# Mutating a nanobody against a DUF3768 protein

A tyrosine sits on a loop of the DUF3768 domain-containing protein from Alphaproteobacteria, offering a binder both a ring to pack against and a hydroxyl for hydrogen bonding. Nearby strands add two phenylalanines to the site.

The target: MTEVTTLSAEDQAEIDRTAKIAEQNDLFRITWGADPSVQGQIVVTQGVSALSVIAQMRIMGAVKGFATFTEDNDPYGDHTFGAFEVTDEGKAILLFWKIDLYDTDYTFGSDTPEDTDATRRVLTIMQRSEY

The starting nanobody: QVQLQESGGGLVQAGGSLRLSCAASGRISSDIAMGWYRQAPGKEREFVATIKWSGGTNYADSVKGRFTISRDNAKNTVYLQMNSLKPEDTAVYYCAAGDDFLAGYSHLEEVMDYWGQGTQVTVSS

Structure prediction before any mutation:
Amino acid sequence: MTEVTTLSAEDQAEIDRTAKIAEQNDLFRITWGADPSVQGQIVVTQGVSALSVIAQMRIMGAVKGFATFTEDNDPYGDHTFGAFEVTDEGKAILLFWKIDLYDTDYTFGSDTPEDTDATRRVLTIMQRSEY
Amino acid sequence: QVQLQESGGGLVQAGGSLRLSCAASGRISSDIAMGWYRQAPGKEREFVATIKWSGGTNYADSVKGRFTISRDNAKNTVYLQMNSLKPEDTAVYYCAAGDDFLAGYSHLEEVMDYWGQGTQVTVSS
Repeated sequence: MTEVTTLSAEDQAEIDRTAKIAEQNDLFRITWGADPSVQGQIVVTQGVSALSVIAQMRIMGAVKGFATFTEDNDPYGDHTFGAFEVTDEGKAILLFWKIDLYDTDYTFGSDTPEDTDATRRVLTIMQRSEY
Repeated sequence: QVQLQESGGGLVQAGGSLRLSCAASGRISSDIAMGWYRQAPGKEREFVATIKWSGGTNYADSVKGRFTISRDNAKNTVYLQMNSLKPEDTAVYYCAAGDDFLAGYSHLEEVMDYWGQGTQVTVSS
């Protein structure tokens, strides 16, 4: 006899909400903020802005192409963080990107992150050494 | 800054339940993750659960299905509902909060900036 527990309606709704947030985060990151349906800002730290133009182009490409989400690096399942590296002049540059979800004034976090009208995203890219 | 106050600890029989609360004082930004760690005598402090202000949750494998973390943003309070308690759950439980800068690493103790004083949970056999 099977012992499988059926998910409640509330559990399924939370899974769907998390997946929706992840899709919106991906859309924002992949389009580099160009899709008006998901509004936000892209910010680089001083350490990233000081890198060569070629390194910064590689960083943008790597962030837009990031797809290696696992339970270890994305335990919430909402695609808000990634650790990555690029090579510049034969040396590895170790970086993070993250997405924070704010209210429309960028003052506090969004209480309804899945509502794109009420939510603003900030994608931040930084060197790991700046942490 | 943020001060954290735990409550709800105590003595309970195995199989029983407790609900811990953690109230944050002062104005807390909703970009702060909050959670629970625990330390049993003679052991290192270990991760129990975290919750993002957005509602995303993460649990240690040892408590999945038995513990539920939740939040009330209006009250700046996080709750840990602990069911089916075992003697192995006996520990001091600490509330913790940190800027969830490294969301994928927010379960790591070292990313938490604020800590409560701890509340004792004792599960008798």

All structures and binding outcomes here are computed predictions, with no measurements behind them. Each variant is compared with the parent, the best design so far. Numbering runs sequentially along each chain, without an antibody scheme.

## Lys52Tyr + Ser106Val

The binder's Lys52, in CDR2, lies against target Tyr76, forms a salt bridge with Asp78 and hydrogen-bonds to Thr80. Its CDR3 Ser106 hydrogen-bonds to the same tyrosine. How do less polar replacements fare?

The modelled interaction gets much weaker. No reliable pose emerges, plausibly because tyrosine cannot supply the charge, nor valine the hydroxyl.

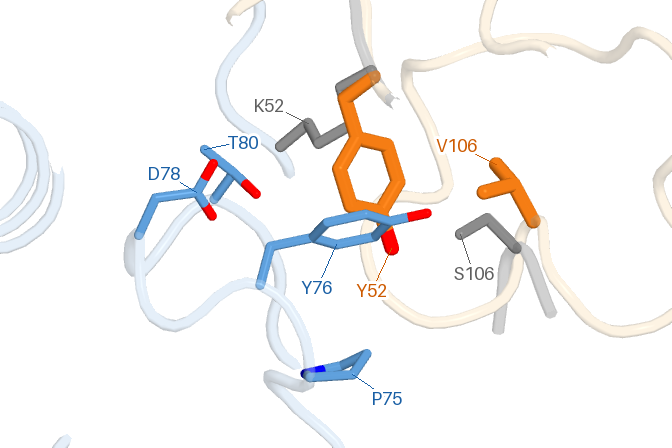
Lys52Tyr + Ser106Val laid onto the parent's pose, with old side chains gray, new ones orange, and target Tyr76, Asp78 and Thr80 blue. These views use one predicted model apiece and draw its polar contacts as dashes; the discussion ignores those that don't recur across predictions.

## Phe101Met

In CDR3, Phe101 rests against target Lys98, Met126 and Tyr131. What does a flexible methionine do here?

Predicted binding is about the same, and the parent stays. Methionine keeps those partners and adds target Phe81, suggesting that hydrophobic bulk can serve without a ring.

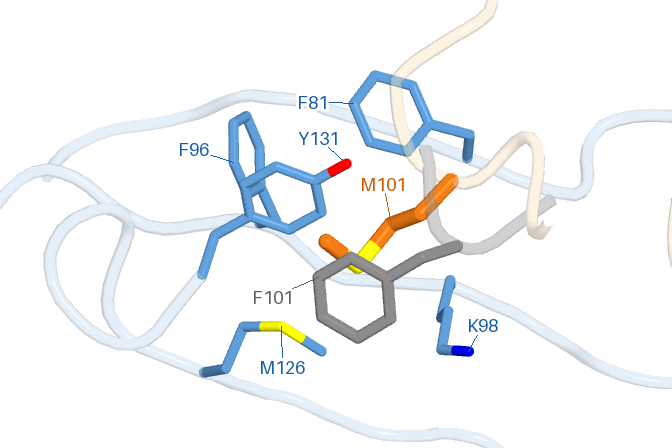
Phe101Met among target Phe81, Lys98, Met126 and Tyr131.

## Arg27Phe + Thr57Trp + Gly104Trp

The binder's Arg27, in CDR1, leans on target Phe108, while its Thr57 and Gly104 skim the target loop around Pro75. What happens with three aromatics?

They are predicted to impair binding severely, leaving no dependable pose. Crowding is possible, but no single mutation can be blamed.

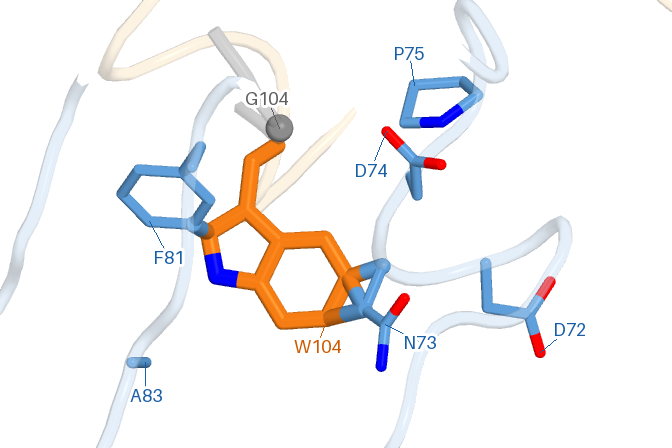
Gly104Trp near target Asp72, Asn73, Pro75 and Phe81.

## Gly56Asp + Phe101Glu

The binder's Gly56 grazes target Tyr76, and its Phe101 covers target Lys98, Met126 and Tyr131. How does the site respond to two acids?

The modelled interaction becomes far weaker, with no settled pose. Burying glutamate among hydrophobic groups may cost more than the nearby lysine repays, though the aspartate could also contribute.

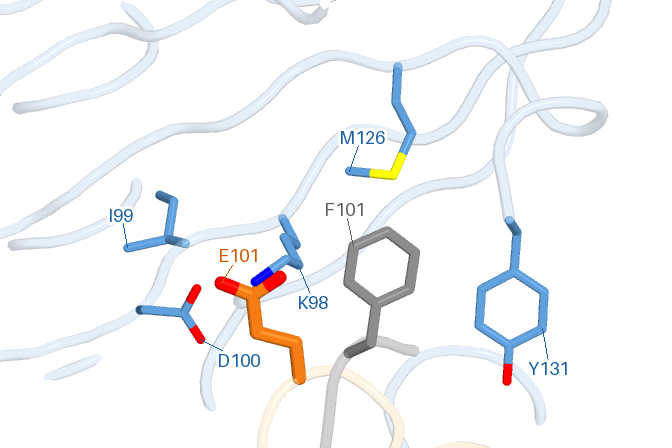
Phe101Glu laid onto the parent's pose beside target Lys98, Met126 and Tyr131.

## Arg27Asp + Ser29Trp + Gly104Met

Target Phe108 meets the binder's Arg27 and, faintly, its Ser29. The binder's Gly104 brushes target Asp72, Asn73 and Pro75. What follows from reversing a charge and enlarging two small residues?

Predicted binding falls sharply. The nanobody cannot be placed reliably, so contacts offer no explanation.

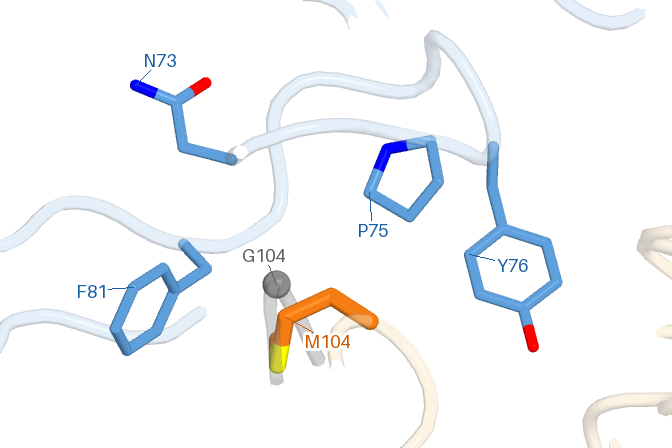
Gly104Met near target Asn73, Pro75, Tyr76 and Phe81.

## Ser54Met + Asn58Ile

In CDR2, Ser54 makes a backbone hydrogen bond to target Arg17, and Asn58 lies against target Pro75 and Tyr76. Do hydrophobic side chains make a difference?

The modelled interaction is essentially unchanged, so neither is kept. The old contacts persist, Met54 reaches target Leu101 and Pro113, and the binder's Asp31 pairs with target Lys98. Extra contacts need not bring a predicted gain.

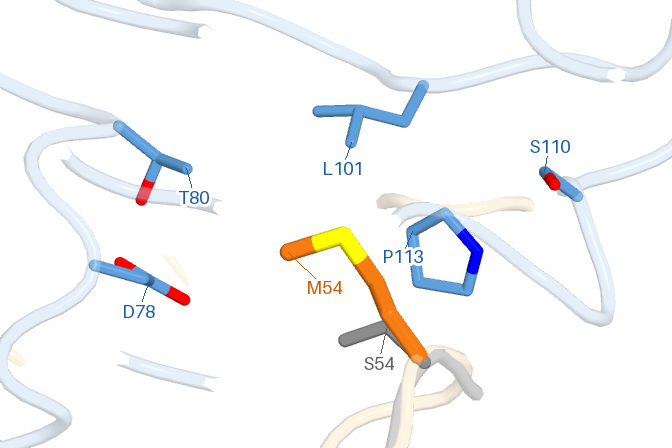
Ser54Met beside target Leu101, Ser110 and Pro113.

## Ser29Arg + Lys52Gln + Trp53Leu

The binder's Ser29 just reaches target Phe108, its Lys52 pairs with target Asp78, and its Trp53 lies over target Gly109. What if the positive charge moves to CDR1 and the tryptophan shrinks?

The combination is predicted to impair binding. The pose is uncertain, but losing the salt bridge and the broad ring are plausible causes.

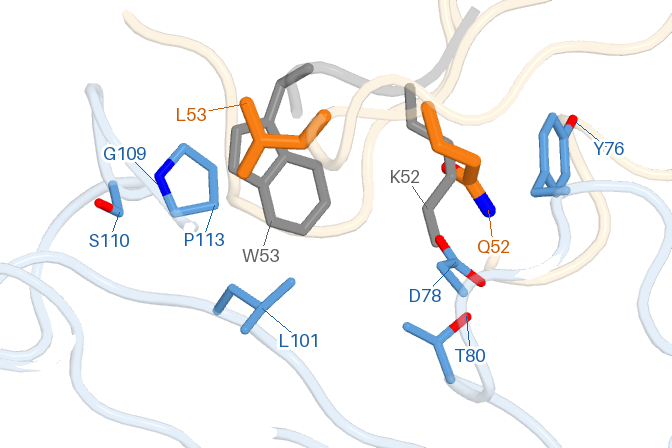
Lys52Gln + Trp53Leu near target Tyr76, Asp78, Thr80 and Gly109.

## Arg27Leu + Lys52Leu + Leu102Val

The binder's Arg27 touches target Phe108, its Lys52 engages the Tyr76 loop, and its Leu102 nestles among target Phe81, Phe96 and Tyr131. How do shorter, nonpolar side chains perform?

The modelled interaction gets much weaker and lacks a convincing pose. Valine may fall short of the aromatic cluster. All three variants replacing Lys52 also lose ground, hinting that its charge matters, although none changes it alone.

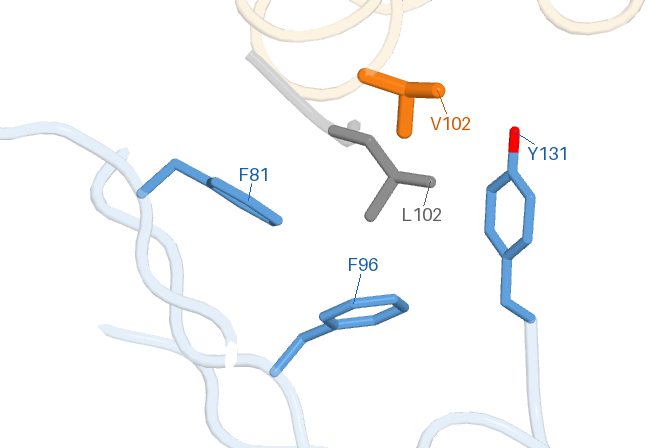
Leu102Val laid onto the parent's pose among target Phe81, Phe96 and Tyr131.

## Tyr105His

Tyr105 in CDR3 sits against target Phe81 and Phe96. What does a smaller, more polar ring do?

It is predicted to improve binding, and this variant becomes the parent. His105 keeps target Phe81, meets Lys98 and hydrogen-bonds to Thr80, while the binder's Asp100 gains a hydrogen bond to target Tyr131. These polar links may outweigh the lost packing against Phe96.

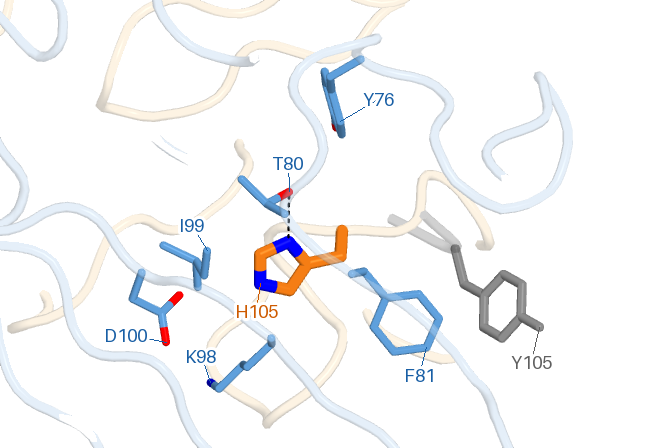
Tyr105His near target Thr80, Phe81 and Lys98, with the old binder laid onto the new pose.

## Asp100Leu

The binder's Asp100 now hydrogen-bonds to target Tyr131. What happens with leucine, similar in size but nonpolar?

The modelled interaction gets weaker. Leu100 contacts target Tyr76, but the hydrogen bond disappears, and the binder's Phe101 also loses Tyr131. A looser hold on that tyrosine is a likely cause.

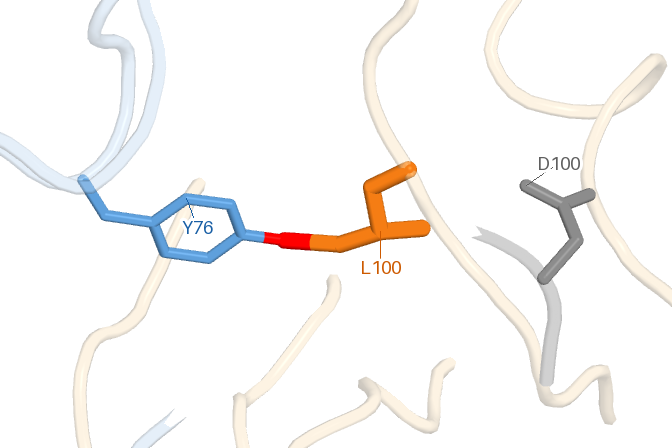
Asp100Leu beside target Tyr76, with the old binder laid onto the new pose.

## Arg27Lys + Ser29Lys + Phe101Tyr

In this parent, Arg27 and Ser29 have no lasting partners, while Phe101 contacts target Phe96, Lys98, Met126 and Tyr131. What comes of two lysines and an added hydroxyl?

Together they are predicted to impair binding. Neither lysine engages, and Tyr101 keeps target Lys98 but trades its other partners for Thr80 and Phe81. The hydroxyl may suit the hydrophobic patch poorly, though its effect is not isolated.

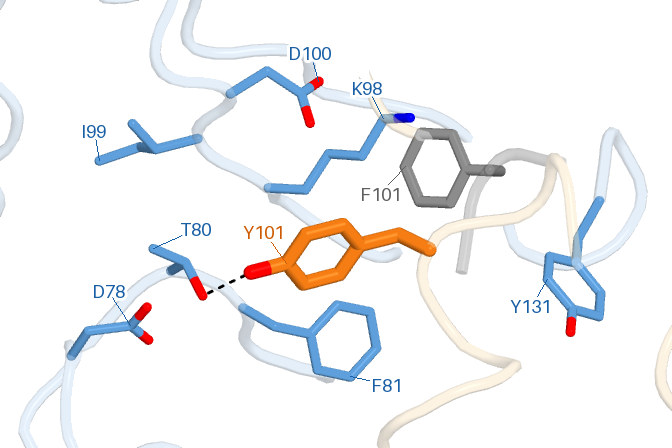
Phe101Tyr near target Thr80, Phe81, Lys98 and Tyr131.

## Ser54Thr + Gly56Leu

The binder's Ser54 contacts target Arg17 and Pro113, while its Gly56 only skirts target Glu14 and Tyr76. How does added bulk in CDR2 fare?

The modelled interaction gets stronger, and both mutations carry forward. Thr54 preserves serine's contacts, while Leu56 settles against target Ile21, Tyr76 and Asp78. Filling this space between helix and loop probably helps, although the gain belongs to the pair.

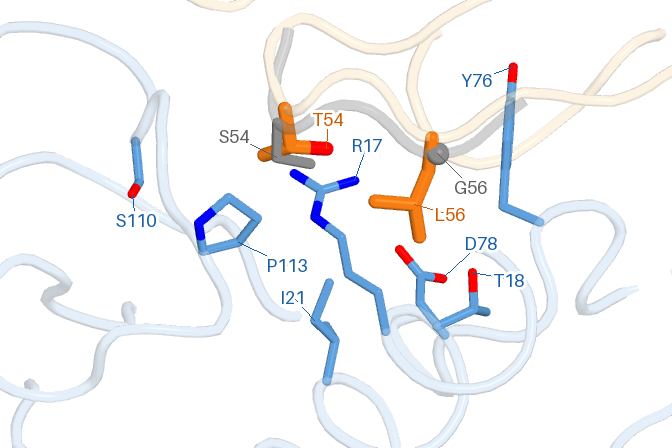
Ser54Thr + Gly56Leu among target Arg17, Ile21, Tyr76, Asp78 and Pro113.

## Ile32Lys + Asn58Leu + His105Tyr

The binder's Ile32 has no steady partner, its Asn58 meets target Pro75 and Tyr76, and its His105 contacts target Thr80, Phe81, Lys98 and Asp100. What happens when tyrosine returns alongside two other mutations?

The trio is predicted to improve binding and becomes the parent. Lys32 makes no lasting contact, and Leu58 offers Pro75 and Tyr76 a nonpolar surface. Tyr105 covers target Phe81, Ala83 and Phe96 and hydrogen-bonds to Arg128. Given histidine's earlier advantage, either the preferred ring depends on context or the other mutations offset a cost.

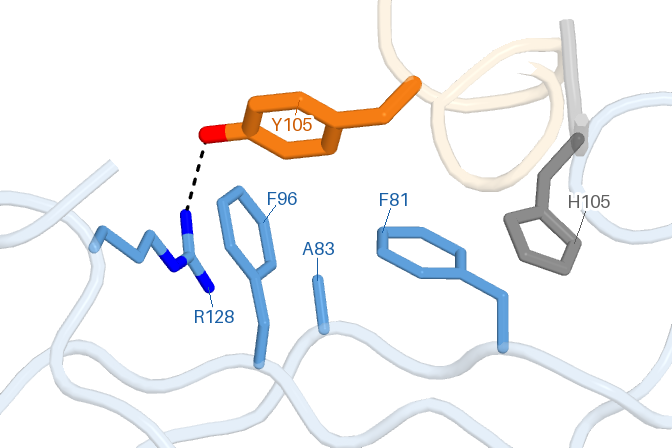
His105Tyr near target Phe81, Ala83, Phe96 and Arg128, with the old binder laid onto the new pose.

## Trp53Leu + Leu56Phe + Tyr105Ala

The parent's Trp53 lies on target Phe108 and Gly109, hydrogen-bonding to that glycine's backbone and to Asp111. Its Leu56 meets target Tyr76 and Asp78, and its Tyr105 covers the strand phenylalanines. What if two rings go and another arrives?

Predicted binding drops steeply, and no trustworthy pose remains. Leucine and alanine cannot reproduce the lost rings' hydrogen bonds or broad packing, which probably matters, and Phe56 might add crowding.

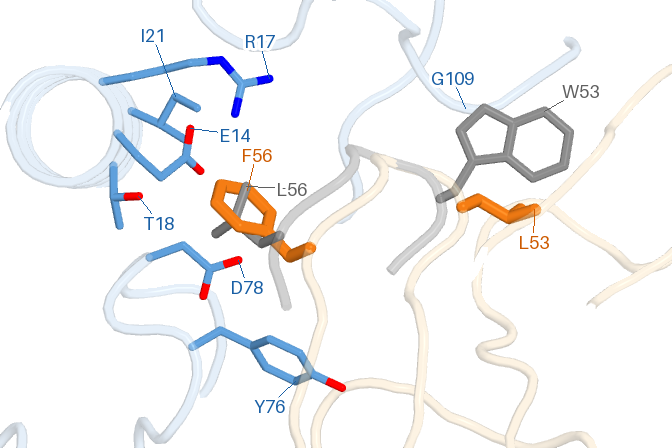
Trp53Leu + Leu56Phe near target Ile21, Tyr76, Asp78 and Gly109.

## Thr57Phe + Leu58Phe + Gly104Tyr

The binder's Leu58 rests on target Pro75 and Tyr76, while its Thr57 and Gly104 lightly touch the same loop. How does that loop take to three more rings?

The modelled interaction weakens. Phe57 reaches target Glu14, Phe58 keeps leucine's partners, and Tyr104 meets target Asp72 and Asn73. However, the binder's Tyr105 loses its hydrogen bond to target Arg128, so the bulk may be displacing CDR3.

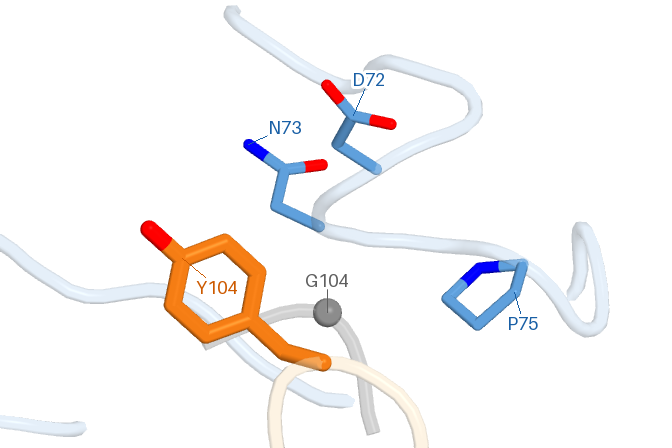
Gly104Tyr beside target Asp72, Asn73 and Pro75.

## Thr54Ser + Leu56Gly + Glu110Asn

The parent's Thr54 contacts target Arg17 and Pro113, its Leu56 touches target Tyr76 and Asp78, and its Glu110 has no steady partner. What follows from two reversions and one less charge?

This variant is predicted to impair binding greatly. Ser54 keeps threonine's contacts and Asn110 stays unengaged, but Gly56 hardly reaches Tyr76. That points to leucine's packing as important, without excluding effects from the other two.

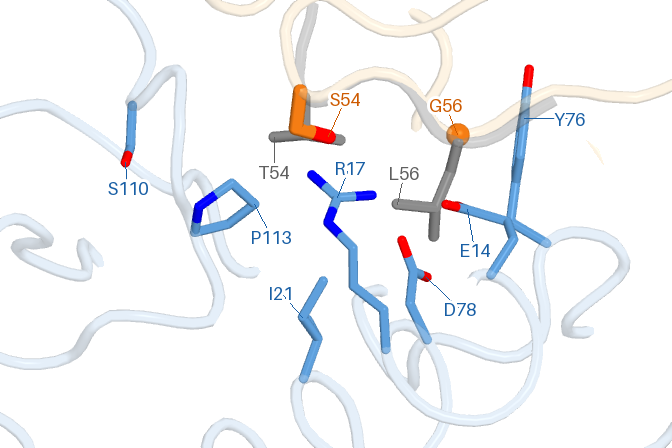
Thr54Ser + Leu56Gly near target Arg17, Tyr76, Asp78 and Pro113.

## The resulting design and what the target wants

The best design is the Ile32Lys + Asn58Leu + His105Tyr variant, which differs from the start by Ile32Lys + Ser54Thr + Gly56Leu + Asn58Leu. Its modelled interaction is far stronger than the starting one, though confidence in the interface is moderate.

Its sequence: QVQLQESGGGLVQAGGSLRLSCAASGRISSDKAMGWYRQAPGKEREFVATIKWTGLTLYADSVKGRFTISRDNAKNTVYLQMNSLKPEDTAVYYCAAGDDFLAGYSHLEEVMDYWGQGTQVTVSS

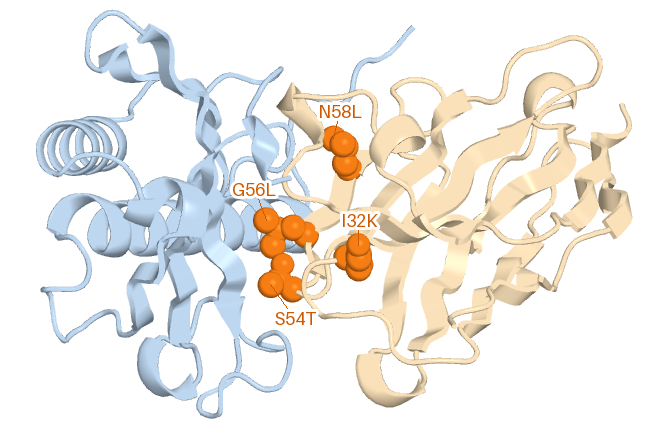
The final complex, with the target pale blue, the binder pale orange and side chains that differ from the start as orange spheres.

In CDR2, the predictions favor lysine at 52 to pair with target Asp78, and tryptophan at 53 over target Phe108 and Gly109. They also favor medium-sized hydrophobic residues around target Tyr76, with better evidence for leucine at 56 than at 58. Binder position 54 bonds to target Arg17 through the backbone and accepts several side chains.

In CDR3, they favor hydrophobic residues at 101 and 102 against target Phe81 and Tyr131, with a nearby aspartate to hydrogen-bond to that tyrosine. Position 105 suits a ring that can both pack and hydrogen-bond, whether tyrosine or histidine.

The predictions argue against replacing the binder's Lys52 or Trp53, making its position 101 polar or 100 nonpolar, and loading 57 and 104 with bulky side chains. Most of these cautions come from combined mutations, so each position's share remains uncertain.